# A nanobody against a cyanobacterial thioredoxin

How does a binder grip a small, compact protein whose surface mixes greasy side chains with charged ones? Burying the first kind can pay, while burying the second costs energy unless a partner replaces the displaced water. Our target is a thioredoxin from Cyanophyceae, and our binder is a nanobody with three variable loops, CDR1 to CDR3.

Target sequence: MATKQQFSSFADLLTGSDLPVLVDFYAEWCGPCRLMAQTFAQIAPQVKGRVKLVKINTEAYPQLAAQYQVQALPTLVVFRDGAVMARVEGALSGDQILQWLQTQGL

Starting nanobody: QVQLQESGGGLVQAGGSLRLSCAASERTDSINYMGWFRQAPGREREFLAQIDWDDGSTYYAESVKDRTTISRDNAKNTVYLEMNNLNADDTGIYFCAAGEFGFPGKSDEYDYWGQGTQVTVSS

Modelled complex:
Amino acid sequence: MATKQQFSSFADLLTGSDLPVLVDFYAEWCGPCRLMAQTFAQIAPQVKGRVKLVKINTEAYPQLAAQYQVQALPTLVVFRDGAVMARVEGALSGDQILQWLQTQGL
Amino acid sequence: QVQLQESGGGLVQAGGSLRLSCAASERTDSINYMGWFRQAPGREREFLAQIDWDDGSTYYAESVKDRTTISRDNAKNTVYLEMNNLNADDTGIYFCAAGEFGFPGKSDEYDYWGQGTQVTVSS
């Protein structure tokens, strides 16, 4: 594991993470994405140490949005061992996210 | 609300080193990473380094990676930036930043910002 990394760090984040990574793909113009941001804050203490939470601004990283075929916002994607494990389009409540993660064994 | 306070700026001689500190007023479960940026006069804010608060993973901008170290002290809610072999191009305002759930390396991914501390490198 290198201690110095470049700006193409999303792949490195996925590869270097011992935990599954839950990603919220969002944009600033997206109204429902604002609810998703609040929901991430609500669930963070409940998933600490079990799931790493990450937000990706699709306007800042359009190539990542294209790579993972993000076509609606918000889109949630769970990654494990560098690969997509599951995905959902649309804003979810905190309970819905926690339940969804449970269905994935998380 | 989290407030960030930088210290350690000032006048430094060329070839010297800087060591900046950034103390967070509190640590919440939603702060997952902290980083450093700088802004020279007339230029855009430039990413320098980031550290993941929980697992300690570090990320550095290519332009400074050979002479820069970011580190943390979780007990003090503090991150540090050490940069060696300074030159005049390193003069600028250095900002500490923290993010809740962001992706490393982009300023728009950071939610909290300090006021900045001036570093001036004399020739």
């Amino acid at each position: 594991m290198a201690t110095k990394q470049q700006f193409s760090s999303f792949a490195d984040l996925l590869t270097g993470s011992d935990l599954p990574v839950l990603v919220d793909f969002y944009a600033e113009w997206c109204g429902p994405c604002r609810l998703m941001a609040q929901t991430f804050a609500q669930i963070a203490p409940q998933v600490k140490g079990r799931v790493k939470l990450v937000k990706i601004n699709t306007e800042a990283y359009p190539q990542l949005a294209a790579q993972y075929q993000v076509q609606a916002l918000p889109t949630l994607v769970v990654f494990r061992d560098g690969a997509v494990m599951a995905r959902v389009e649309g804003a979810l409540s905190g309970d819905q996210i926690l339940q969804w993660l449970q269905t994935q064994g998380l | 609300q989290v407030q960030l306070q930088e210290s350690g700026g000032g006048l430094v001689q060329a070839g010297g080193s800087l060591r900046l500190s950034c103390a967070a007023s509190e640590r919440t479960d939603s702060i997952n990473y902290m980083g450093w940026f700088r802004q020279a006069p007339g230029r855009e804010r430039e990413f320098l380094a980031q550290i993941d608060w929980d697992d300690g993973s570090t990320y550095y901008a290519e332009s400074v990676k050979d002479r820069t170290t970011i580190s943390r002290d979780n007990a003090k809610n503090t991150v540090y930036l050490e940069m060696n072999n300074l030159n005049a191009d390193d003069t600028g305002i250095y900002f500490c930043a923290a993010g809740e759930f962001g992706f490393p390396g982009k300023s728009d991914e950071y939610d909290y910002w300090g006021q900045g501390t001036q570093v001036t490198v004399s020739s």

Every structure and binding outcome here is computed, and none is measured. Residues are numbered straight along each chain, without an antibody scheme. All swaps are in the nanobody, and each mutant is compared with the baseline, the best design so far. The first baseline is the starting sequence, which has no reliable modelled position on the target.

## The three binding loops

Would Y59→A in CDR2 with F103→K in CDR3 bind better or worse than the baseline?

Prediction: worse. Two aromatic rings give way to a methyl group and a positive charge. Losing nonpolar surface may matter, but neither design docks reliably, so no particular contact can be blamed.

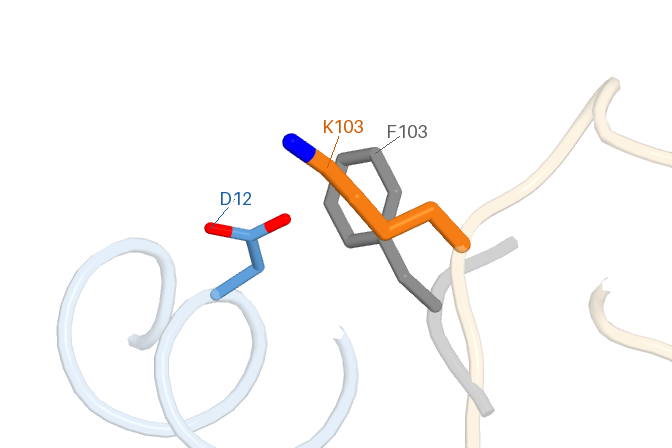
F103→K near target D12, with the old binder laid onto the new pose; in close-ups the old side chain is gray, the new one orange and target residues blue. Dashes in these pictures mark polar contacts in a single prediction; a bond that most other predictions lack is treated as absent in the text.

Does D29→R in CDR1 with F101→L in CDR3 reduce affinity?

Prediction: yes, affinity seems to decrease. One swap reverses a charge, and the other keeps a greasy side chain but gives up its flat ring. The placement remains uncertain.

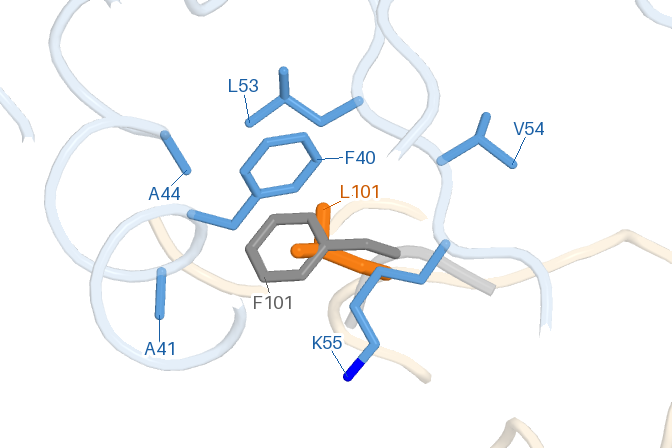
F101→L with target F40, A41, A44 and L53 to K55.

How does affinity change with D29→S in CDR1 and D111→F in CDR3?

Prediction: it holds steady. Removing two negative charges and adding a ring does not settle the pose, and we keep the starting design.

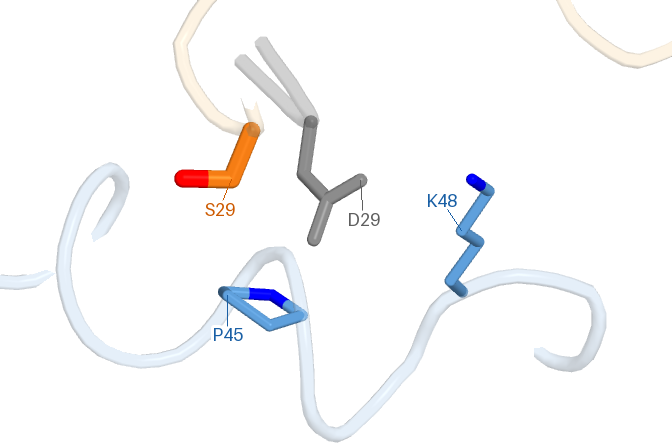
D29→S with target P45 and K48.

Can you tell me whether T58→I with Y59→S, both in CDR2, improves affinity?

Prediction: no, affinity is about level. One position grows greasier while its neighbour becomes small and polar. With no dependable pose, we cannot tell whether the swaps are harmless or cancel out.

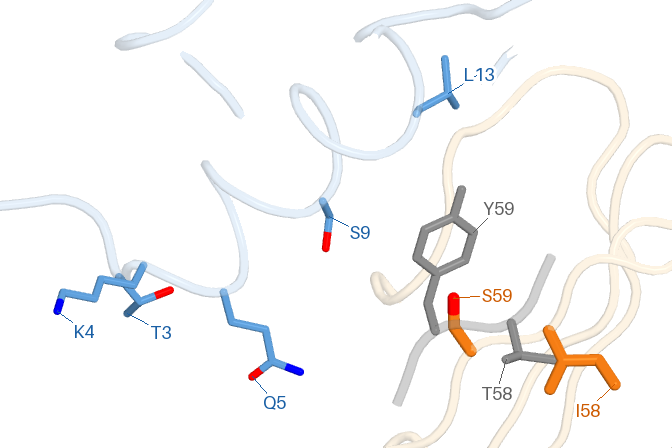
Y59→S and T58→I with target T3 to Q5, S9 and L13.

Does R27→Y in CDR1 with F101→T in CDR3 damage the interface?

Prediction: yes, binding likely suffers. The nanobody gains a ring in one loop and loses one in another, and still docks unreliably. Perhaps it matters where the ring sits.

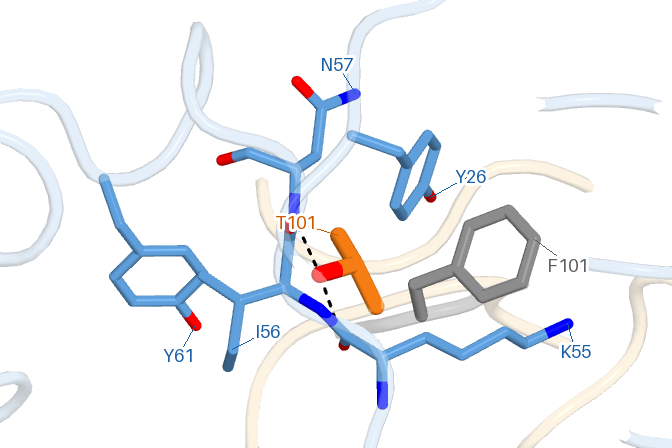
F101→T with target Y26, K55 to N57 and Y61, the old binder laid onto the new pose.

## CDR2 and the long CDR3 loop

Would the CDR2 mutant carrying D52→L and T58→H bind better or worse?

Prediction: worse than the baseline. Leucine cannot form the charge pairs open to aspartate, and histidine is bulkier than threonine. No trustworthy contacts tell us which matters.

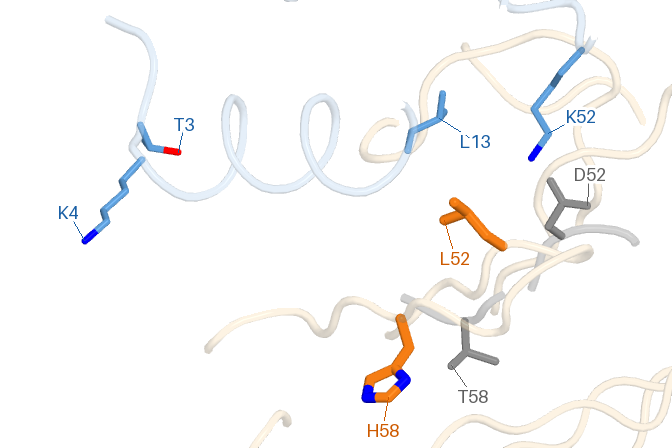
D52→L and T58→H with target T3, K4, L13 and K52.

Is affinity reduced by D52→S in CDR2 together with F101→Q in CDR3?

Prediction: yes, it appears to drop. A charge and a ring both become neutral polar groups, and the pose stays unresolved. Both positions have appeared in weaker predictions already, so either could be responsible.

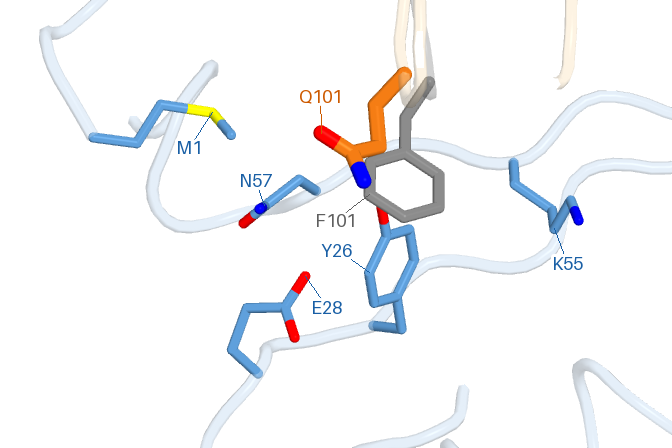
F101→Q with target M1, Y26, E28, K55 and N57, the old binder laid onto the new pose.

What happens to affinity with T58→N in CDR2 and F101→V in CDR3?

Prediction: it falls. Valine is hydrophobic but much shorter than phenylalanine, which hints that greasiness alone is not enough at 101. The uncertain pose cannot confirm this.

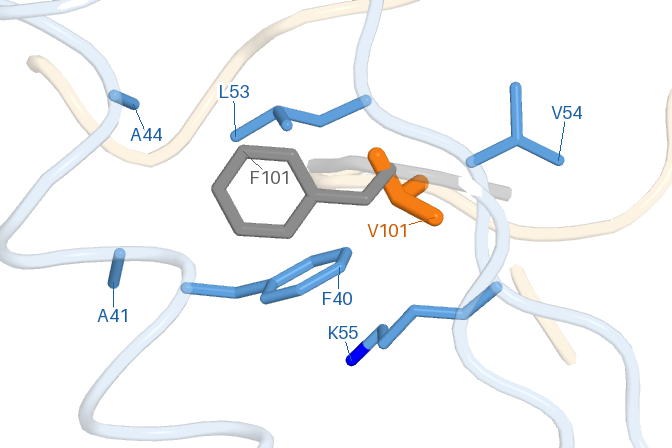
F101→V with target F40, A41, A44 and L53 to K55.

Could you say whether Y59→S in CDR2 with F101→S in CDR3 improves affinity?

Prediction: no, affinity drops, again without a settled pose. Recall that Y59→S made little difference when paired with T58→I. Suspicion therefore falls on the loss of F101.

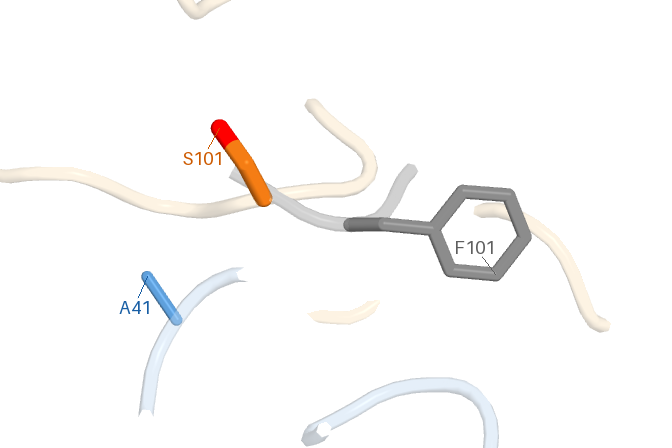
F101→S with target A41, the old binder laid onto the new pose.

Do D29→Q in CDR1 and G102→E in CDR3 harm the interface?

Prediction: yes, binding probably suffers. Glutamate puts a charge between the nanobody's F101 and F103 and removes glycine's backbone freedom. That is a plausible cost, though there is no reliable pose to check it against.

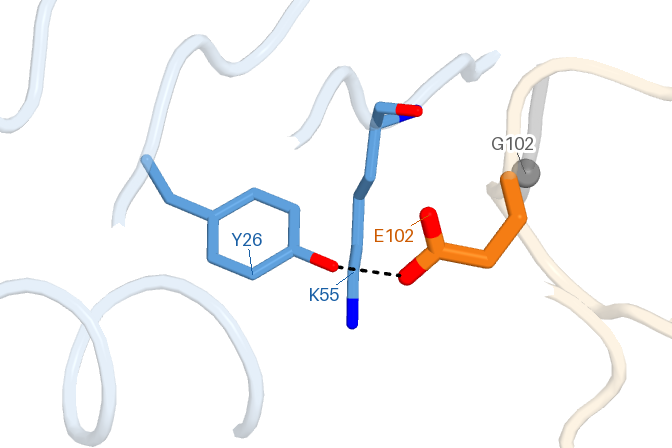
G102→E with target Y26 and K55.

Would G99→N with S107→A, both in CDR3, bind better or worse than the baseline?

Prediction: far better, and this mutant becomes the baseline. The nanobody now has a credible pose, yet neither N99 nor A107 touches the target consistently, so their contacts do not explain the gain. Asparagine restricts the backbone more than glycine does, and the pair may favor a loop shape that presents F101 and F103 well. We cannot divide the credit between them.

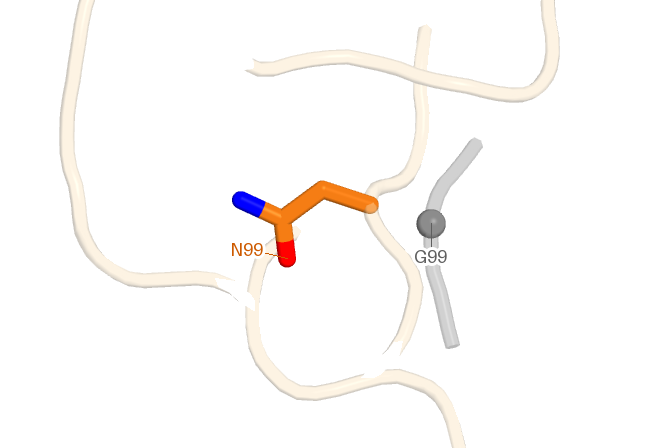
G99→N, with no target residue close enough to be drawn.

## The target's helices, strand and neighbouring loops

Does D54→S in CDR2 with F101→I in CDR3 reduce affinity?

Prediction: yes, it seems to fall sharply, and the pose becomes unreliable. In the baseline, D54 forms salt bridges with target K48 and K52. F101 lies against target F40, A41 and A44 on a helix and L53, V54 and K55 on a strand, and its backbone hydrogen-bonds to that of K55.

Serine has no charge to offer the lysines, and branched isoleucine probably fits poorly where a flat ring lay. Either loss could be serious.

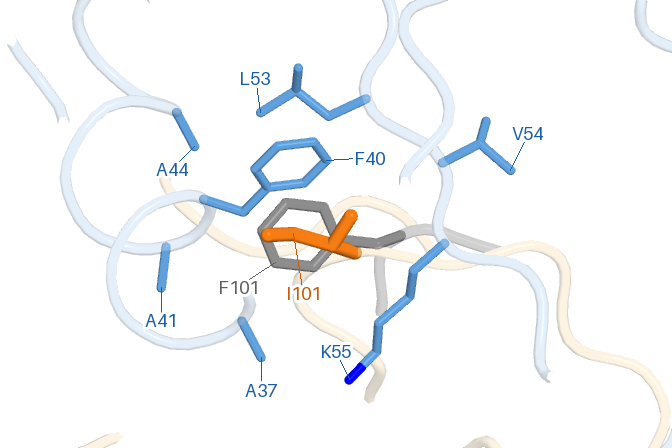
F101→I with target A37, F40, A41, A44 and L53 to K55.

How does affinity respond to N32→V in CDR1 and F103→L in CDR3?

Prediction: it falls steeply. N32 rests against target K52 and hydrogen-bonds to the backbone of target L53, whereas valine has no polar group and only grazes them. F103 contacts target S9, F10, L13, I56 and Y61. Leucine keeps F10, I56 and Y61 and picks up V54, but lets go of S9 and L13.

The pose also shifts, breaking the salt bridge from binder D54 to target K52 and the backbone hydrogen bond from binder P104 to target S9. Binder D55 moves away from the like charge of target D18, but that relief is evidently too little.

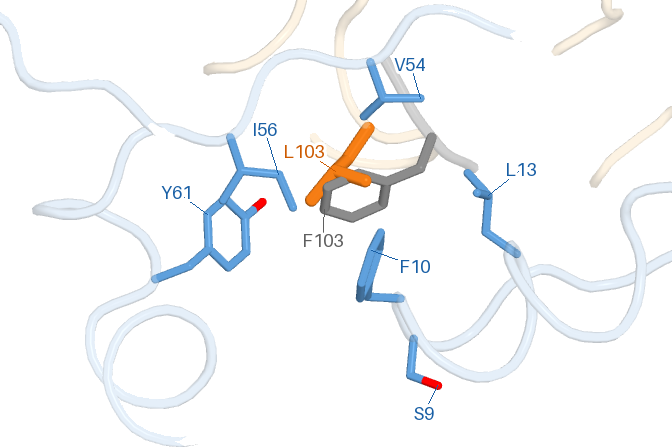
F103→L with target S9, F10, L13, V54, I56 and Y61.

Can you tell me whether D29→I in CDR1 with S57→N in CDR2 improves affinity?

Prediction: no, it stays about the same, and the baseline stands. Like aspartate, isoleucine sits against target A44 and P45, and it also packs against target K48. Position 57 only brushes target G16 either way, while binder Y33 loses contact with target L13. Position 29 seems not to need its charge.

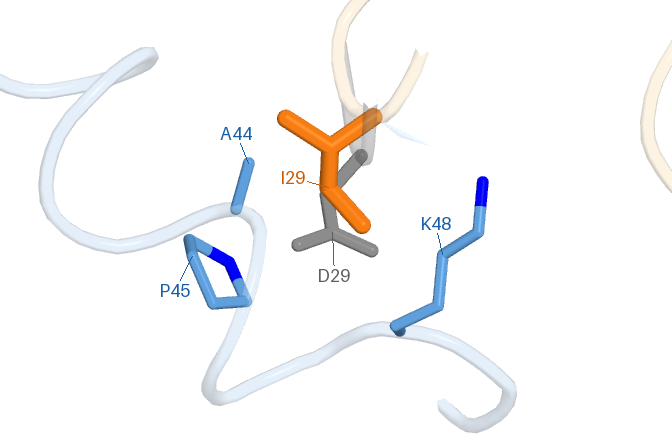
D29→I with target A44, P45 and K48.

Does I31→L in CDR1 with F103→D in CDR3 damage the interface?

Prediction: yes, binding likely suffers badly, and no reliable pose remains. I31 makes only glancing contact with target K48, and leucine is a close relative. The likelier cause is aspartate, which would be costly to strip of water among target F10, L13 and I56.

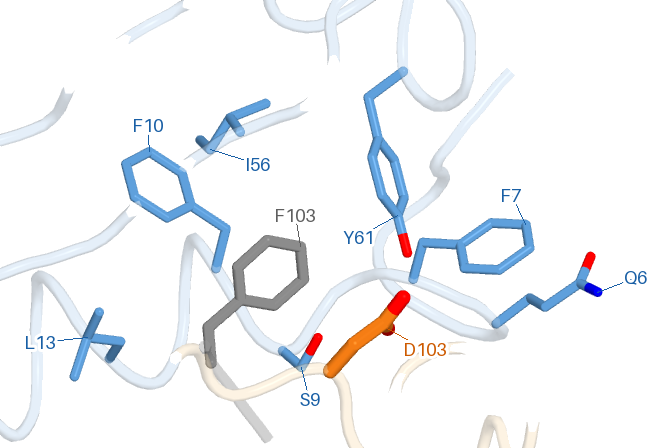
F103→D with target Q6, F7, S9, F10, L13, I56 and Y61, the mutant laid onto the earlier design's pose.

Would Y59→P in CDR2 with F103→M in CDR3 bind better or worse?

Prediction: better, and both swaps join the baseline. Y59 only skims target D12 and L13, and proline makes no lasting contact. Methionine keeps the ring's partners, target S9, F10, L13, I56 and Y61, while binder P104 gains packing against target D12. A flexible, unbranched side chain may let the loop settle closer, although proline could also help by stiffening CDR2.

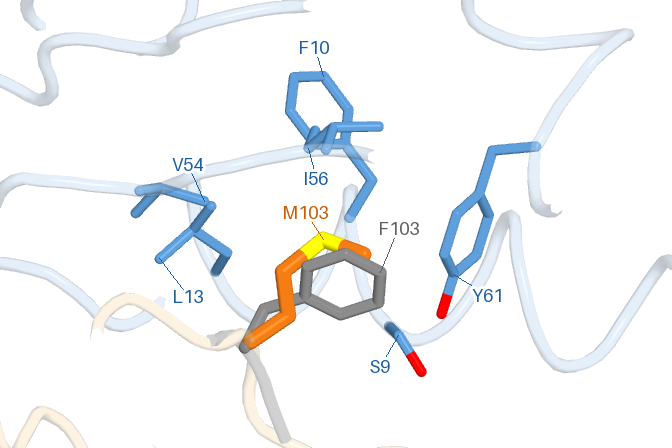
F103→M with target S9, F10, L13, V54, I56 and Y61.

Is affinity reduced by M103→F with A107→S, both in CDR3?

Prediction: yes, it seems to decrease. The restored ring touches target S9, F10, I56 and Y61 but misses L13, and binder P104 loses target D12. Position 107 has no stable contact in either form. Since P59 is still present, this supports methionine's role in seating the loop, but serine may share the blame.

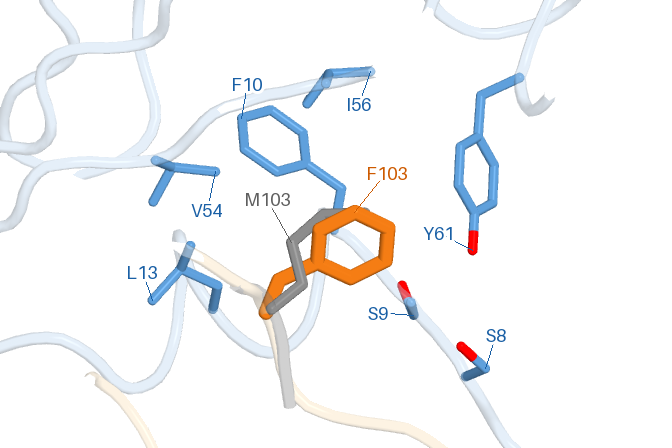
M103→F with target S8 to F10, L13, V54, I56 and Y61.

What change in affinity follows from D29→W in CDR1 and D55→F in CDR2?

Prediction: a large fall. In the baseline, D29 packs against target A44 and P45 and has a backbone hydrogen bond with target K48. D55 hydrogen-bonds to the backbone of target D18, despite their like charges.

The mutant docks elsewhere, with W29 on target A60 and F55 against target Y26, E28, C33, R34 and A37, making a backbone hydrogen bond with R34. The large rings may fit the original site poorly, and their new contacts apparently do not compensate.

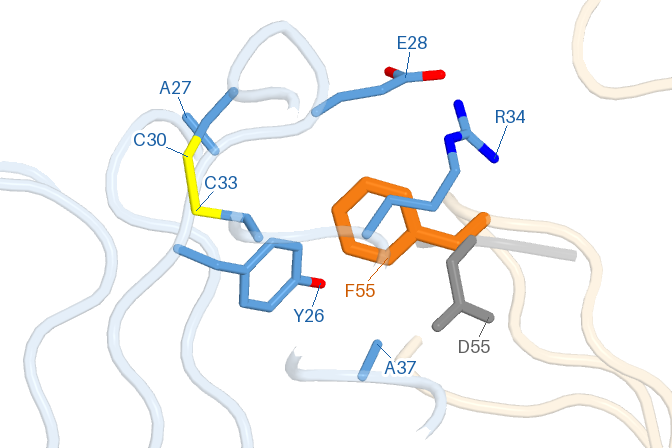
D55→F with target Y26 to E28, C30, C33, R34 and A37, the old binder laid onto the new pose.

## The whole interface

The best design carries Y59→P, G99→N, F103→M and S107→A. It has a confidently modelled interface and is predicted to bind far better than the start.

Final nanobody: QVQLQESGGGLVQAGGSLRLSCAASERTDSINYMGWFRQAPGREREFLAQIDWDDGSTPYAESVKDRTTISRDNAKNTVYLEMNNLNADDTGIYFCAANEFGMPGKADEYDYWGQGTQVTVSS

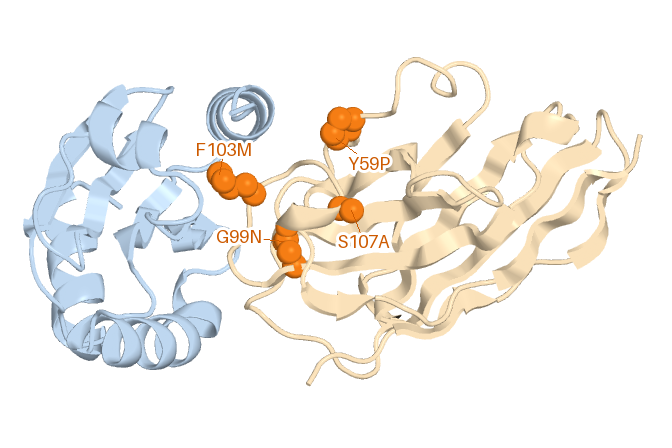
The final complex, with the target pale blue, the binder pale orange and side chains that differ from the start as orange spheres.

So what does this target want? The predictions favor two nonpolar anchors in CDR3. F101 sits between the target's F40 helix and its L53 to K55 strand, and every mutant replacing it fares worse, though always alongside another swap. M103 fits among target F10, L13, I56 and Y61, where mutants with lysine, aspartate or leucine all lose ground. Nearby, binder P104 and Y33 cover target L13, and binder E109 hydrogen-bonds to target Y61.

Around this core, the predictions favor polar partners: binder D52 for target K52, D54 for target K48 and K52, and N32 for the backbone of target L53. They also favor keeping N99 and A107 together, and P59 alongside M103, although only the methionine makes steady contact.

Binder position 29 appears to tolerate serine or isoleucine. The changes to avoid, on these predictions, are a charge at either anchor, loss of the ring at 101, removal of the acids facing the target's lysines, and large aromatics at 29 and 55 together.